# Shaping a nanobody against a hemerythrin-like protein

An arginine set among acidic side chains marks this site on a bacterial hemerythrin-like metal-binding protein. Beside it, methionines and an isoleucine form a nonpolar patch on the helices. All structures and binding outcomes here are computed, not measured.

Target: MSSKLNLIGFTEEYLLDIPEIDEQHKRFFDLLAKIGDAAPDLYKVLDDDEVDAVVDVLDELRDYAMLHFRTEEAYMREVDYPGIAKQKSEHNRFMTDVIRMEAEFMNGSAIPAIKIRNFMHDWYREHILELDKPFSLFYKEKTG

Starting nanobody: EVQLVESGGGLVQAGGSLRLSCVASGITISSSEMAWYRQPPGNERDWVATIFGDIVVYADSVKGRFTVSRDNAKNTLYLQMNSLEPEDTATYYCWDRDNRIWGQGTLVTVSS

Folding the sequences together gives this model.
Amino acid sequence: MSSKLNLIGFTEEYLLDIPEIDEQHKRFFDLLAKIGDAAPDLYKVLDDDEVDAVVDVLDELRDYAMLHFRTEEAYMREVDYPGIAKQKSEHNRFMTDVIRMEAEFMNGSAIPAIKIRNFMHDWYREHILELDKPFSLFYKEKTG
Amino acid sequence: EVQLVESGGGLVQAGGSLRLSCVASGITISSSEMAWYRQPPGNERDWVATIFGDIVVYADSVKGRFTVSRDNAKNTLYLQMNSLEPEDTATYYCWDRDNRIWGQGTLVTVSS
Repeated sequence: MSSKLNLIGFTEEYLLDIPEIDEQHKRFFDLLAKIGDAAPDLYKVLDDDEVDAVVDVLDELRDYAMLHFRTEEAYMREVDYPGIAKQKSEHNRFMTDVIRMEAEFMNGSAIPAIKIRNFMHDWYREHILELDKPFSLFYKEKTG
Repeated sequence: EVQLVESGGGLVQAGGSLRLSCVASGITISSSEMAWYRQPPGNERDWVATIFGDIVVYADSVKGRFTVSRDNAKNTLYLQMNSLEPEDTATYYCWDRDNRIWGQGTLVTVSS
């Protein structure tokens, strides 16, 4: 099978019908796709320019993830969402894992960039479908 | 301007403990991603640990032996090093990721 099916990209199944959150999800997947532009073969050892380009994309992804998580948590506080503690815990775990993977990618461990990209992609897909979707239904009931 | 000043290095016997300090000026460490690195003699600089908000992440080689903490009132980052081994001998550096600024380093020597 190809080196990970092209699951990178926003699809309609991710829509929550909360416009600000949907736009942020779309932009996250757009940023994630830029890793592929920075290093066309993410399975190989990258040269210095490719490493720098991947790191620049990771900086954008991390900053955007933090903004996005703060936005989601604010919506959850607005409606007193009972699941906010689990959401915060999952957001914190994501950031912890990304910080570790970036440090290992850059310094002292040989993990390939594909591992970081796949982790972020799979985490976001599952998080949206398993945690954000239930929240969006709760949010619509409380605000509708 | 941003400055980071490490201190607390010295000579310690294997199995011993040492606490390093990194005093920051020009930034607020509670809102910064800060890290400890070390450079063994004749080797490349290695990542030790990162702290960002409530998140602390350690390299496997120091996990369980080293602890990062900070005192926000003193704008100081700490590295508590326990169960020291000769391979922990290195110059230890404090690093501010947001500004890409390094401290001057403090030497830790662990004798067998």

Numbering is sequential along each chain, not by antibody convention. Each candidate changes the baseline, the best binder so far, and is compared with it.

## CDR2 and the nonpolar patch

Problem 1: Binder I55 rests on target M95 and T96, and binder Y58 hydrogen-bonds through its backbone to target R100. Is predicted binding up, down or flat after I55->D and Y58->G?

Solution: Down. G58 keeps the backbone bond and binder F52 gains target M95, but D55 only grazes target N92. Putting a charge by a nonpolar patch probably hurts, though glycine's flexibility may contribute.

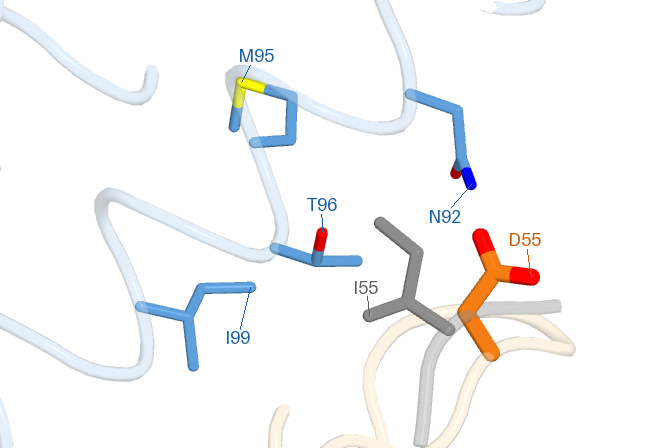
I55->D near target N92, M95, T96 and I99, with the old side chain gray, the new one orange and target residues blue. These views use one predicted model apiece and draw its polar contacts as dashes; a bond that most other predictions lack is treated as absent in the text.

Problem 2: Starting from those same contacts, would one anticipate a drop in predicted binding with I55->L and Y58->W?

Solution: No, predicted binding is comparable, and the baseline stays. L55 lies against target N92 and M95, while W58 just brushes target R100. Leucine plausibly preserves the nonpolar cover that isoleucine supplies.

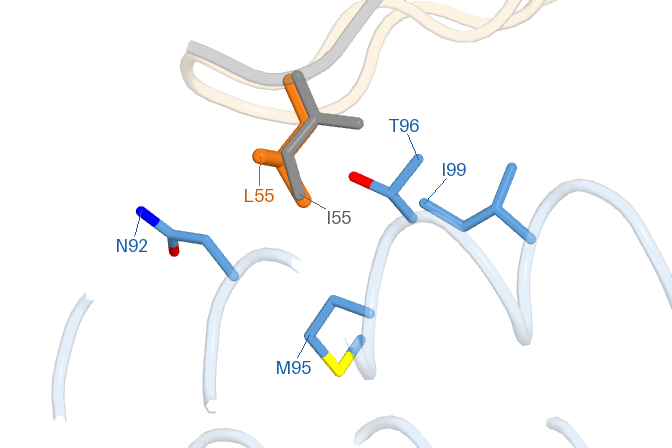
I55->L beside target N92, M95, T96 and I99.

Problem 3: Binder F52 covers target M66 and I99. What happens to predicted affinity with F52->L?

Solution: It holds steady, and the change is not kept. L52 retains target I99 but loses M66, suggesting that a smaller nonpolar side chain can suffice here.

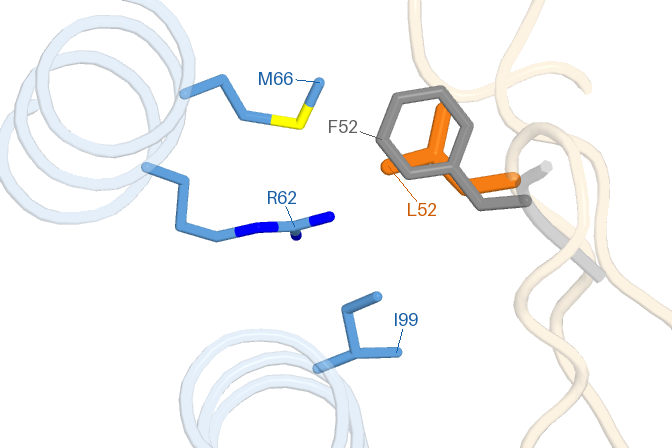
F52->L with target R62, M66 and I99.

Problem 4: In CDR1, binder E33 forms a salt bridge with target R62. Does E33->D hurt predicted binding when joined by F52->L, over target M66 and I99, and Y58->W, beside target R100?

Solution: Yes, predicted binding suffers badly. No reliable pose emerges, so new contacts are unknown. The other two changes are tolerated in separate candidates, which casts suspicion on aspartate's shorter reach or on the combination.

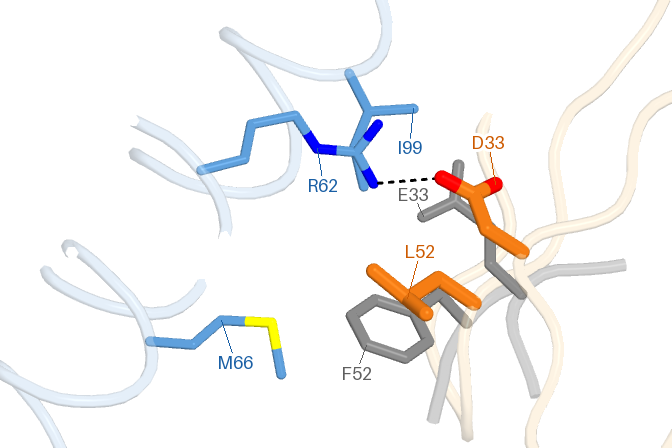
F52->L and E33->D near target R62, M66 and I99.

Problem 5: Binder T50 touches target I99, binder V57 spans target T96, I99 and R100, and the binder's own R100 pairs with target D59. Do T50->F, V57->W and R100->Y affect computed binding?

Solution: They seem to: predicted binding weakens sharply, and the binder cannot be placed with confidence. Crowding by large rings and the loss of a charge are both possible causes.

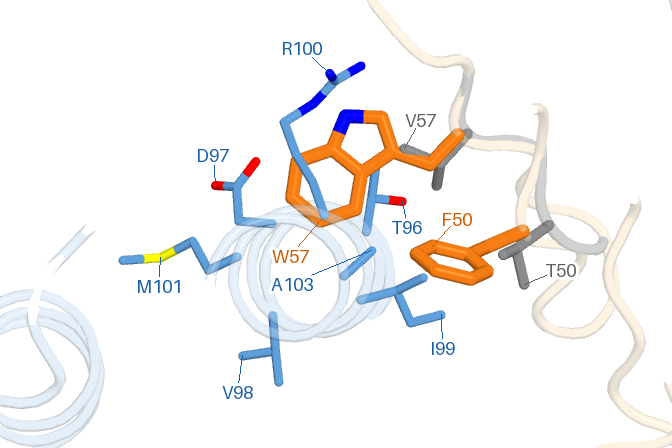
V57->W and T50->F, laid onto the baseline pose, near target T96, I99, R100 and A103.

## CDR3 and the acidic patch

Problem 6: Binder R97 bridges target D59 and E102 but sits near the like charge of target R62. Binder Y58 bonds to target R100. True or false: Y58->F with R97->M is predicted to loosen binding.

Solution: False; predicted binding is roughly equal, and the baseline stands. F58 keeps the backbone bond, and M97 settles against target V55, E102 and M106. Salt bridges from binder D60 to target R100 and from binder R100 to target D59 also disappear. New nonpolar contact may offset the lost charge pairs.

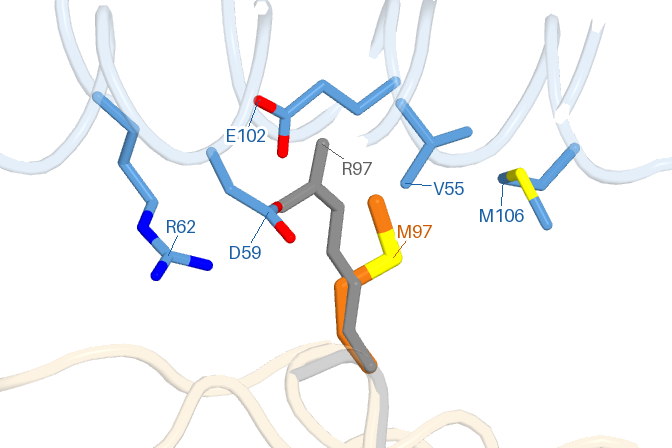
R97->M among target V55, D59, R62, E102 and M106, with the old binder laid onto the new pose.

Problem 7: Binder R100 forms a salt bridge with target D59. Up, down or flat: predicted binding after R100->Y alone?

Solution: Far down, with no dependable pose. This change could by itself account for candidate 5. A positive side chain probably suits this acidic region, but the particular bridge cannot be the whole explanation, since candidate 6 loses it without a net cost.

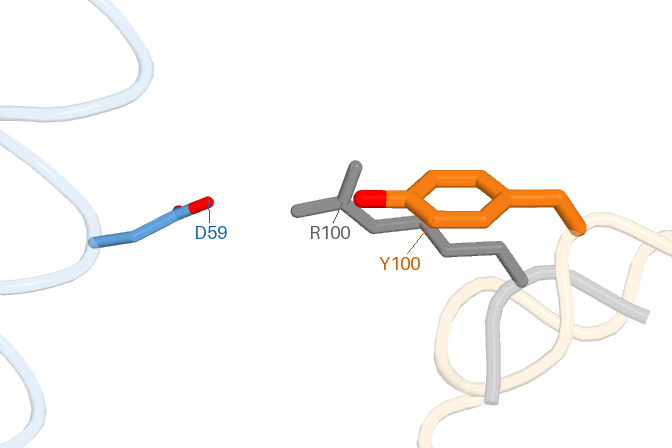
Binder R100->Y beside target D59.

Problem 8: Binder F52 lies on target M66 and I99, and binder R97 pairs with target D59 and E102. Would one anticipate a drop in predicted binding with F52->N and R97->Y?

Solution: Yes, predicted binding is much weaker, and the pose is uncertain. Both positions accept a nonpolar substitute in earlier candidates, so asparagine's polarity or tyrosine's rigid bulk may be responsible.

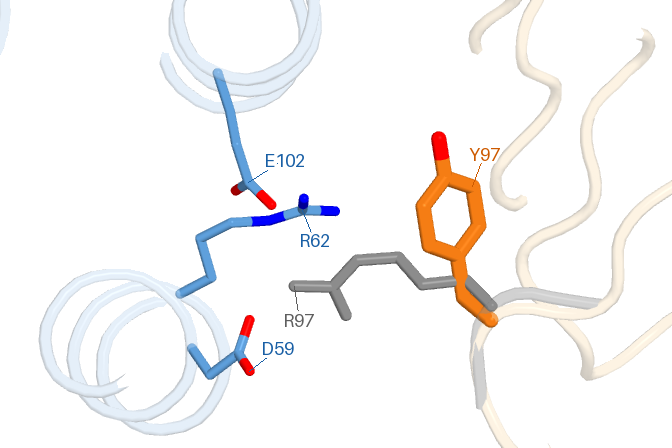
R97->Y, laid onto the baseline pose, near target D59, R62 and E102.

## Across the helical face

Problem 9: Binder V57 sits against target T96, I99 and R100. What happens to computed affinity when V57->Q is introduced?

Solution: Predicted affinity rises, making this the baseline. Q57 still touches target T96 and R100 and hydrogen-bonds to the T96 backbone. Binder Y37 gains a bond to the backbone of target A103 and contact with M106, while binder T50 and I55 lose target I99 and M95, respectively. The new hydrogen bonds may outweigh those losses.

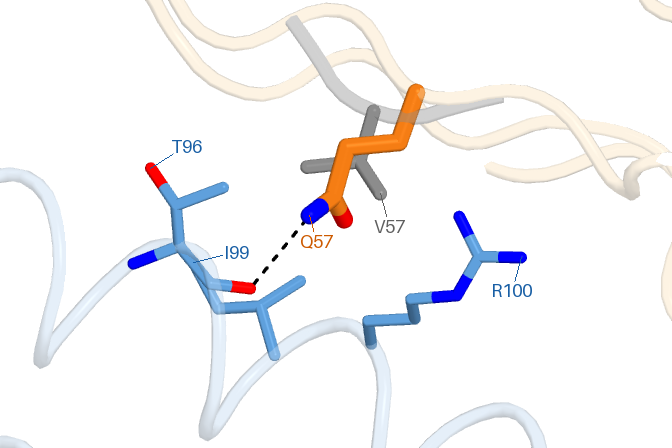
V57->Q with target T96, I99 and R100.

Problem 10: Binder E33 pairs with target R62, binder F52 touches target I99, and binder R97 bridges target D59 and E102 while pressing against R62. Do E33->S, F52->W and R97->K hurt computed binding?

Solution: Yes, they greatly hurt predicted binding on this baseline. Without a trustworthy pose, there are no contacts to explain the drop, and no single change can be blamed.

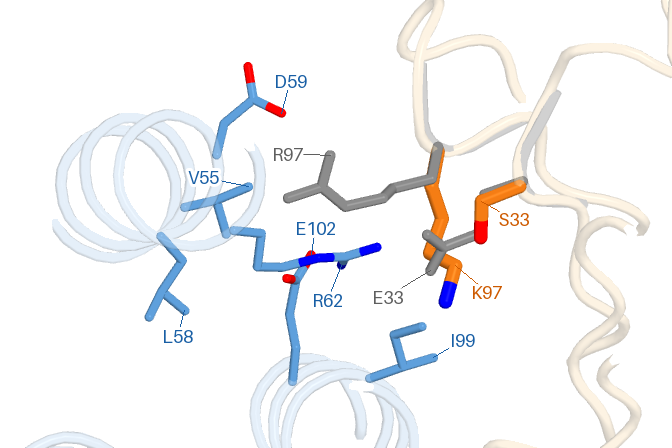
R97->K and E33->S, laid onto the baseline pose, near target D59, R62, I99 and E102.

Problem 11: Binder I55 now only skims target T96 and I99, binder Q57 bonds to target T96, and binder R97 bridges target D59 and E102. Do I55->F, Q57->V and R97->K affect computed binding?

Solution: They seem to: predicted binding improves, and all three carry forward, undoing the glutamine change. F55 spreads over target N92, M95, T96 and I99, and V57 regains target I99. K97 keeps both bridges and reaches target M106, while binder Y37 loses its recent contacts. Broader nonpolar coverage is a plausible reason, though no change is isolated.

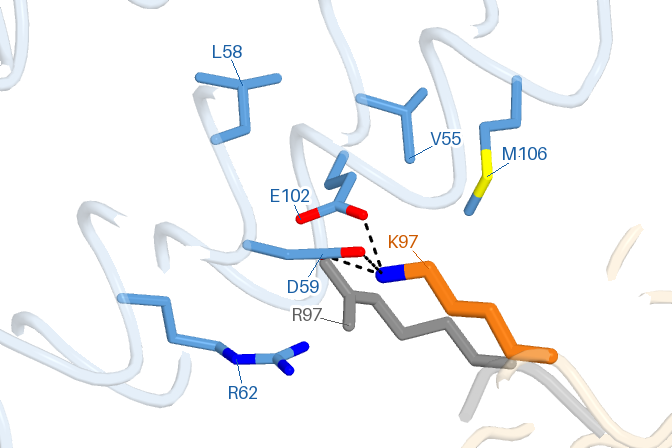
R97->K among target V55, L58, D59, R62, E102 and M106.

Problem 12: Binder E33 pairs with target R62, binder F55 covers target N92, M95, T96 and I99, and binder Y58 bonds to target R100. True or false: E33->D, F55->W and Y58->F are predicted to loosen binding.

Solution: False; computed binding is about equal, so none is kept. D33 retains the bridge, and F58 scarcely meets target R100. W55 hydrogen-bonds to target N92 and covers M66, M95 and I99. Either large ring seems to suit binder position 55.

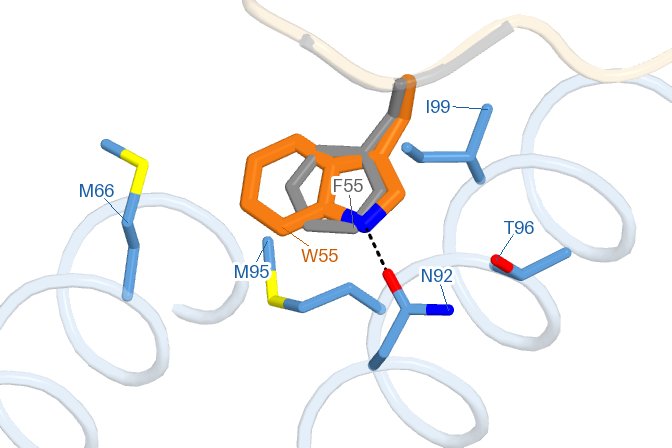
F55->W with target M66, N92, M95, T96 and I99.

Problem 13: Binder E33 and Y58 hold those same partners, and binder V57 contacts target T96, I99 and R100. Is predicted binding up, down or flat after E33->D, V57->S and Y58->E?

Solution: Down, by a lot. D33 still bridges target R62, but S57, despite a hydrogen bond to target T96, loses I99 and R100. E58 gives up the backbone bond, and binder W47 leaves target N107. Since candidate 12 tolerates D33, the CDR2 changes are the likelier cause, perhaps by removing nonpolar support.

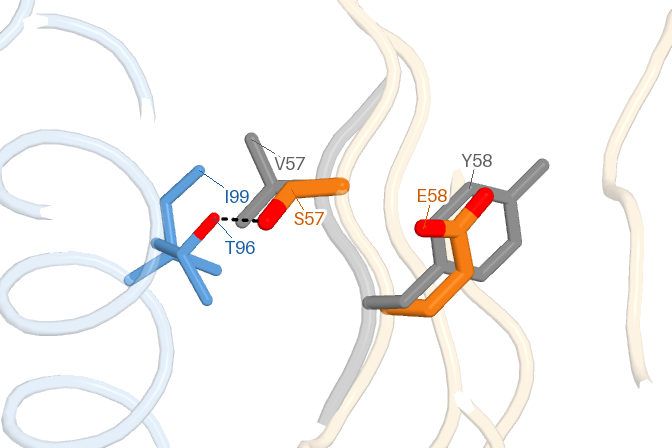
V57->S and Y58->E near target T96 and I99, with the old binder laid onto the new pose.

Problem 14: Binder E33 pairs with target R62 but lies near the negative target D59. Binder F52 touches target R62, M66 and I99. Would one anticipate a drop in predicted binding with E33->S and F52->W?

Solution: No, predicted binding is better, and both changes join the baseline. W52 keeps those contacts and adds target M95, while S33 hardly reaches target R62. Binder F55 trades target T96 for M66, and binder D46 bonds to target N107. A wider ring and less repulsion may repay the lost bridge. This design differs from candidate 10 only in having F55 and V57, so those neighbors evidently matter.

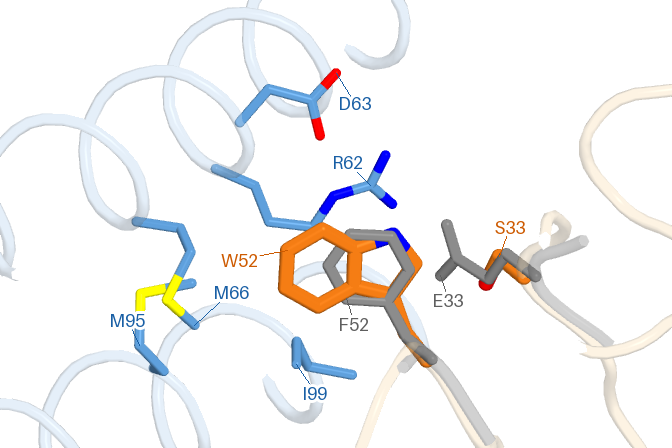
F52->W and E33->S with target R62, D63, M66, M95 and I99.

Problem 15: Binder F55 covers target M66, N92, M95 and I99, binder Y58 bonds to target R100, and binder R100 now pairs with target D56. What happens to computed affinity with F55->A, Y58->Q and R100->Y?

Solution: Predicted affinity falls steeply, and no convincing pose is found. R100->Y is already damaging alone in candidate 7, and alanine probably adds to the loss by uncovering the nonpolar patch.

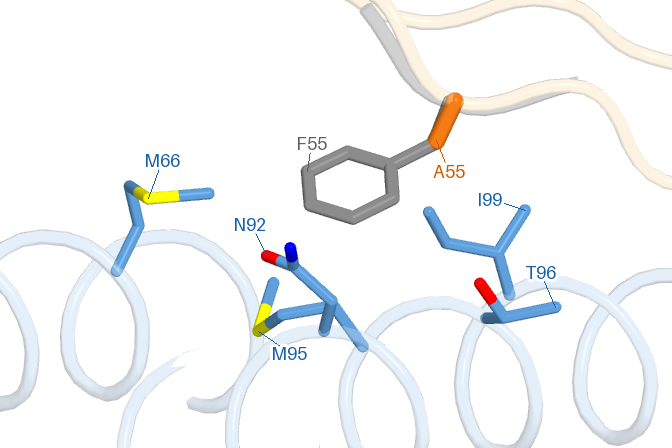
F55->A, laid onto the baseline pose, near target M66, N92, M95, T96 and I99.

## The whole interface

Candidate 14 is the best design, with far better predicted binding than the start. It carries E33->S, F52->W, I55->F and R97->K.

Final nanobody: EVQLVESGGGLVQAGGSLRLSCVASGITISSSSMAWYRQPPGNERDWVATIWGDFVVYADSVKGRFTVSRDNAKNTLYLQMNSLEPEDTATYYCWDKDNRIWGQGTLVTVSS

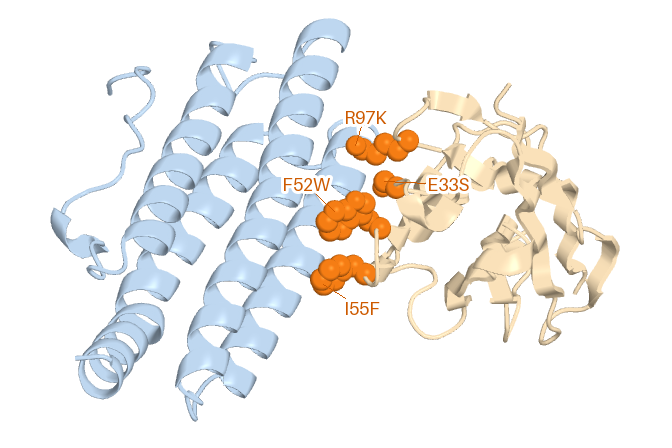
The final complex, with the target pale blue, the binder pale orange and side chains that differ from the start as orange spheres.

The predictions favor broad nonpolar cover of target M66, M95 and I99, supplied by aromatic rings at binder positions 52 and 55, with T50 and V57 alongside. Glutamine also serves at 57 in one setting. Binder position 58 bonds through its backbone and tolerates other aromatic residues, while framework D46 and W47 hold the edge at target N107.

At the acidic patch, they favor binder K97 against target D59, E102 and M106, and arginine at binder position 100. A small neutral serine suits binder position 33 when accompanied by W52, F55 and V57.

They disfavor tyrosine at binder position 100, and combinations that put small or charged side chains at 55, asparagine at 52, or serine at 57 beside glutamate at 58. Changes are best judged with their neighbors, since the same set can lower predicted binding in one design and belong to the best in another.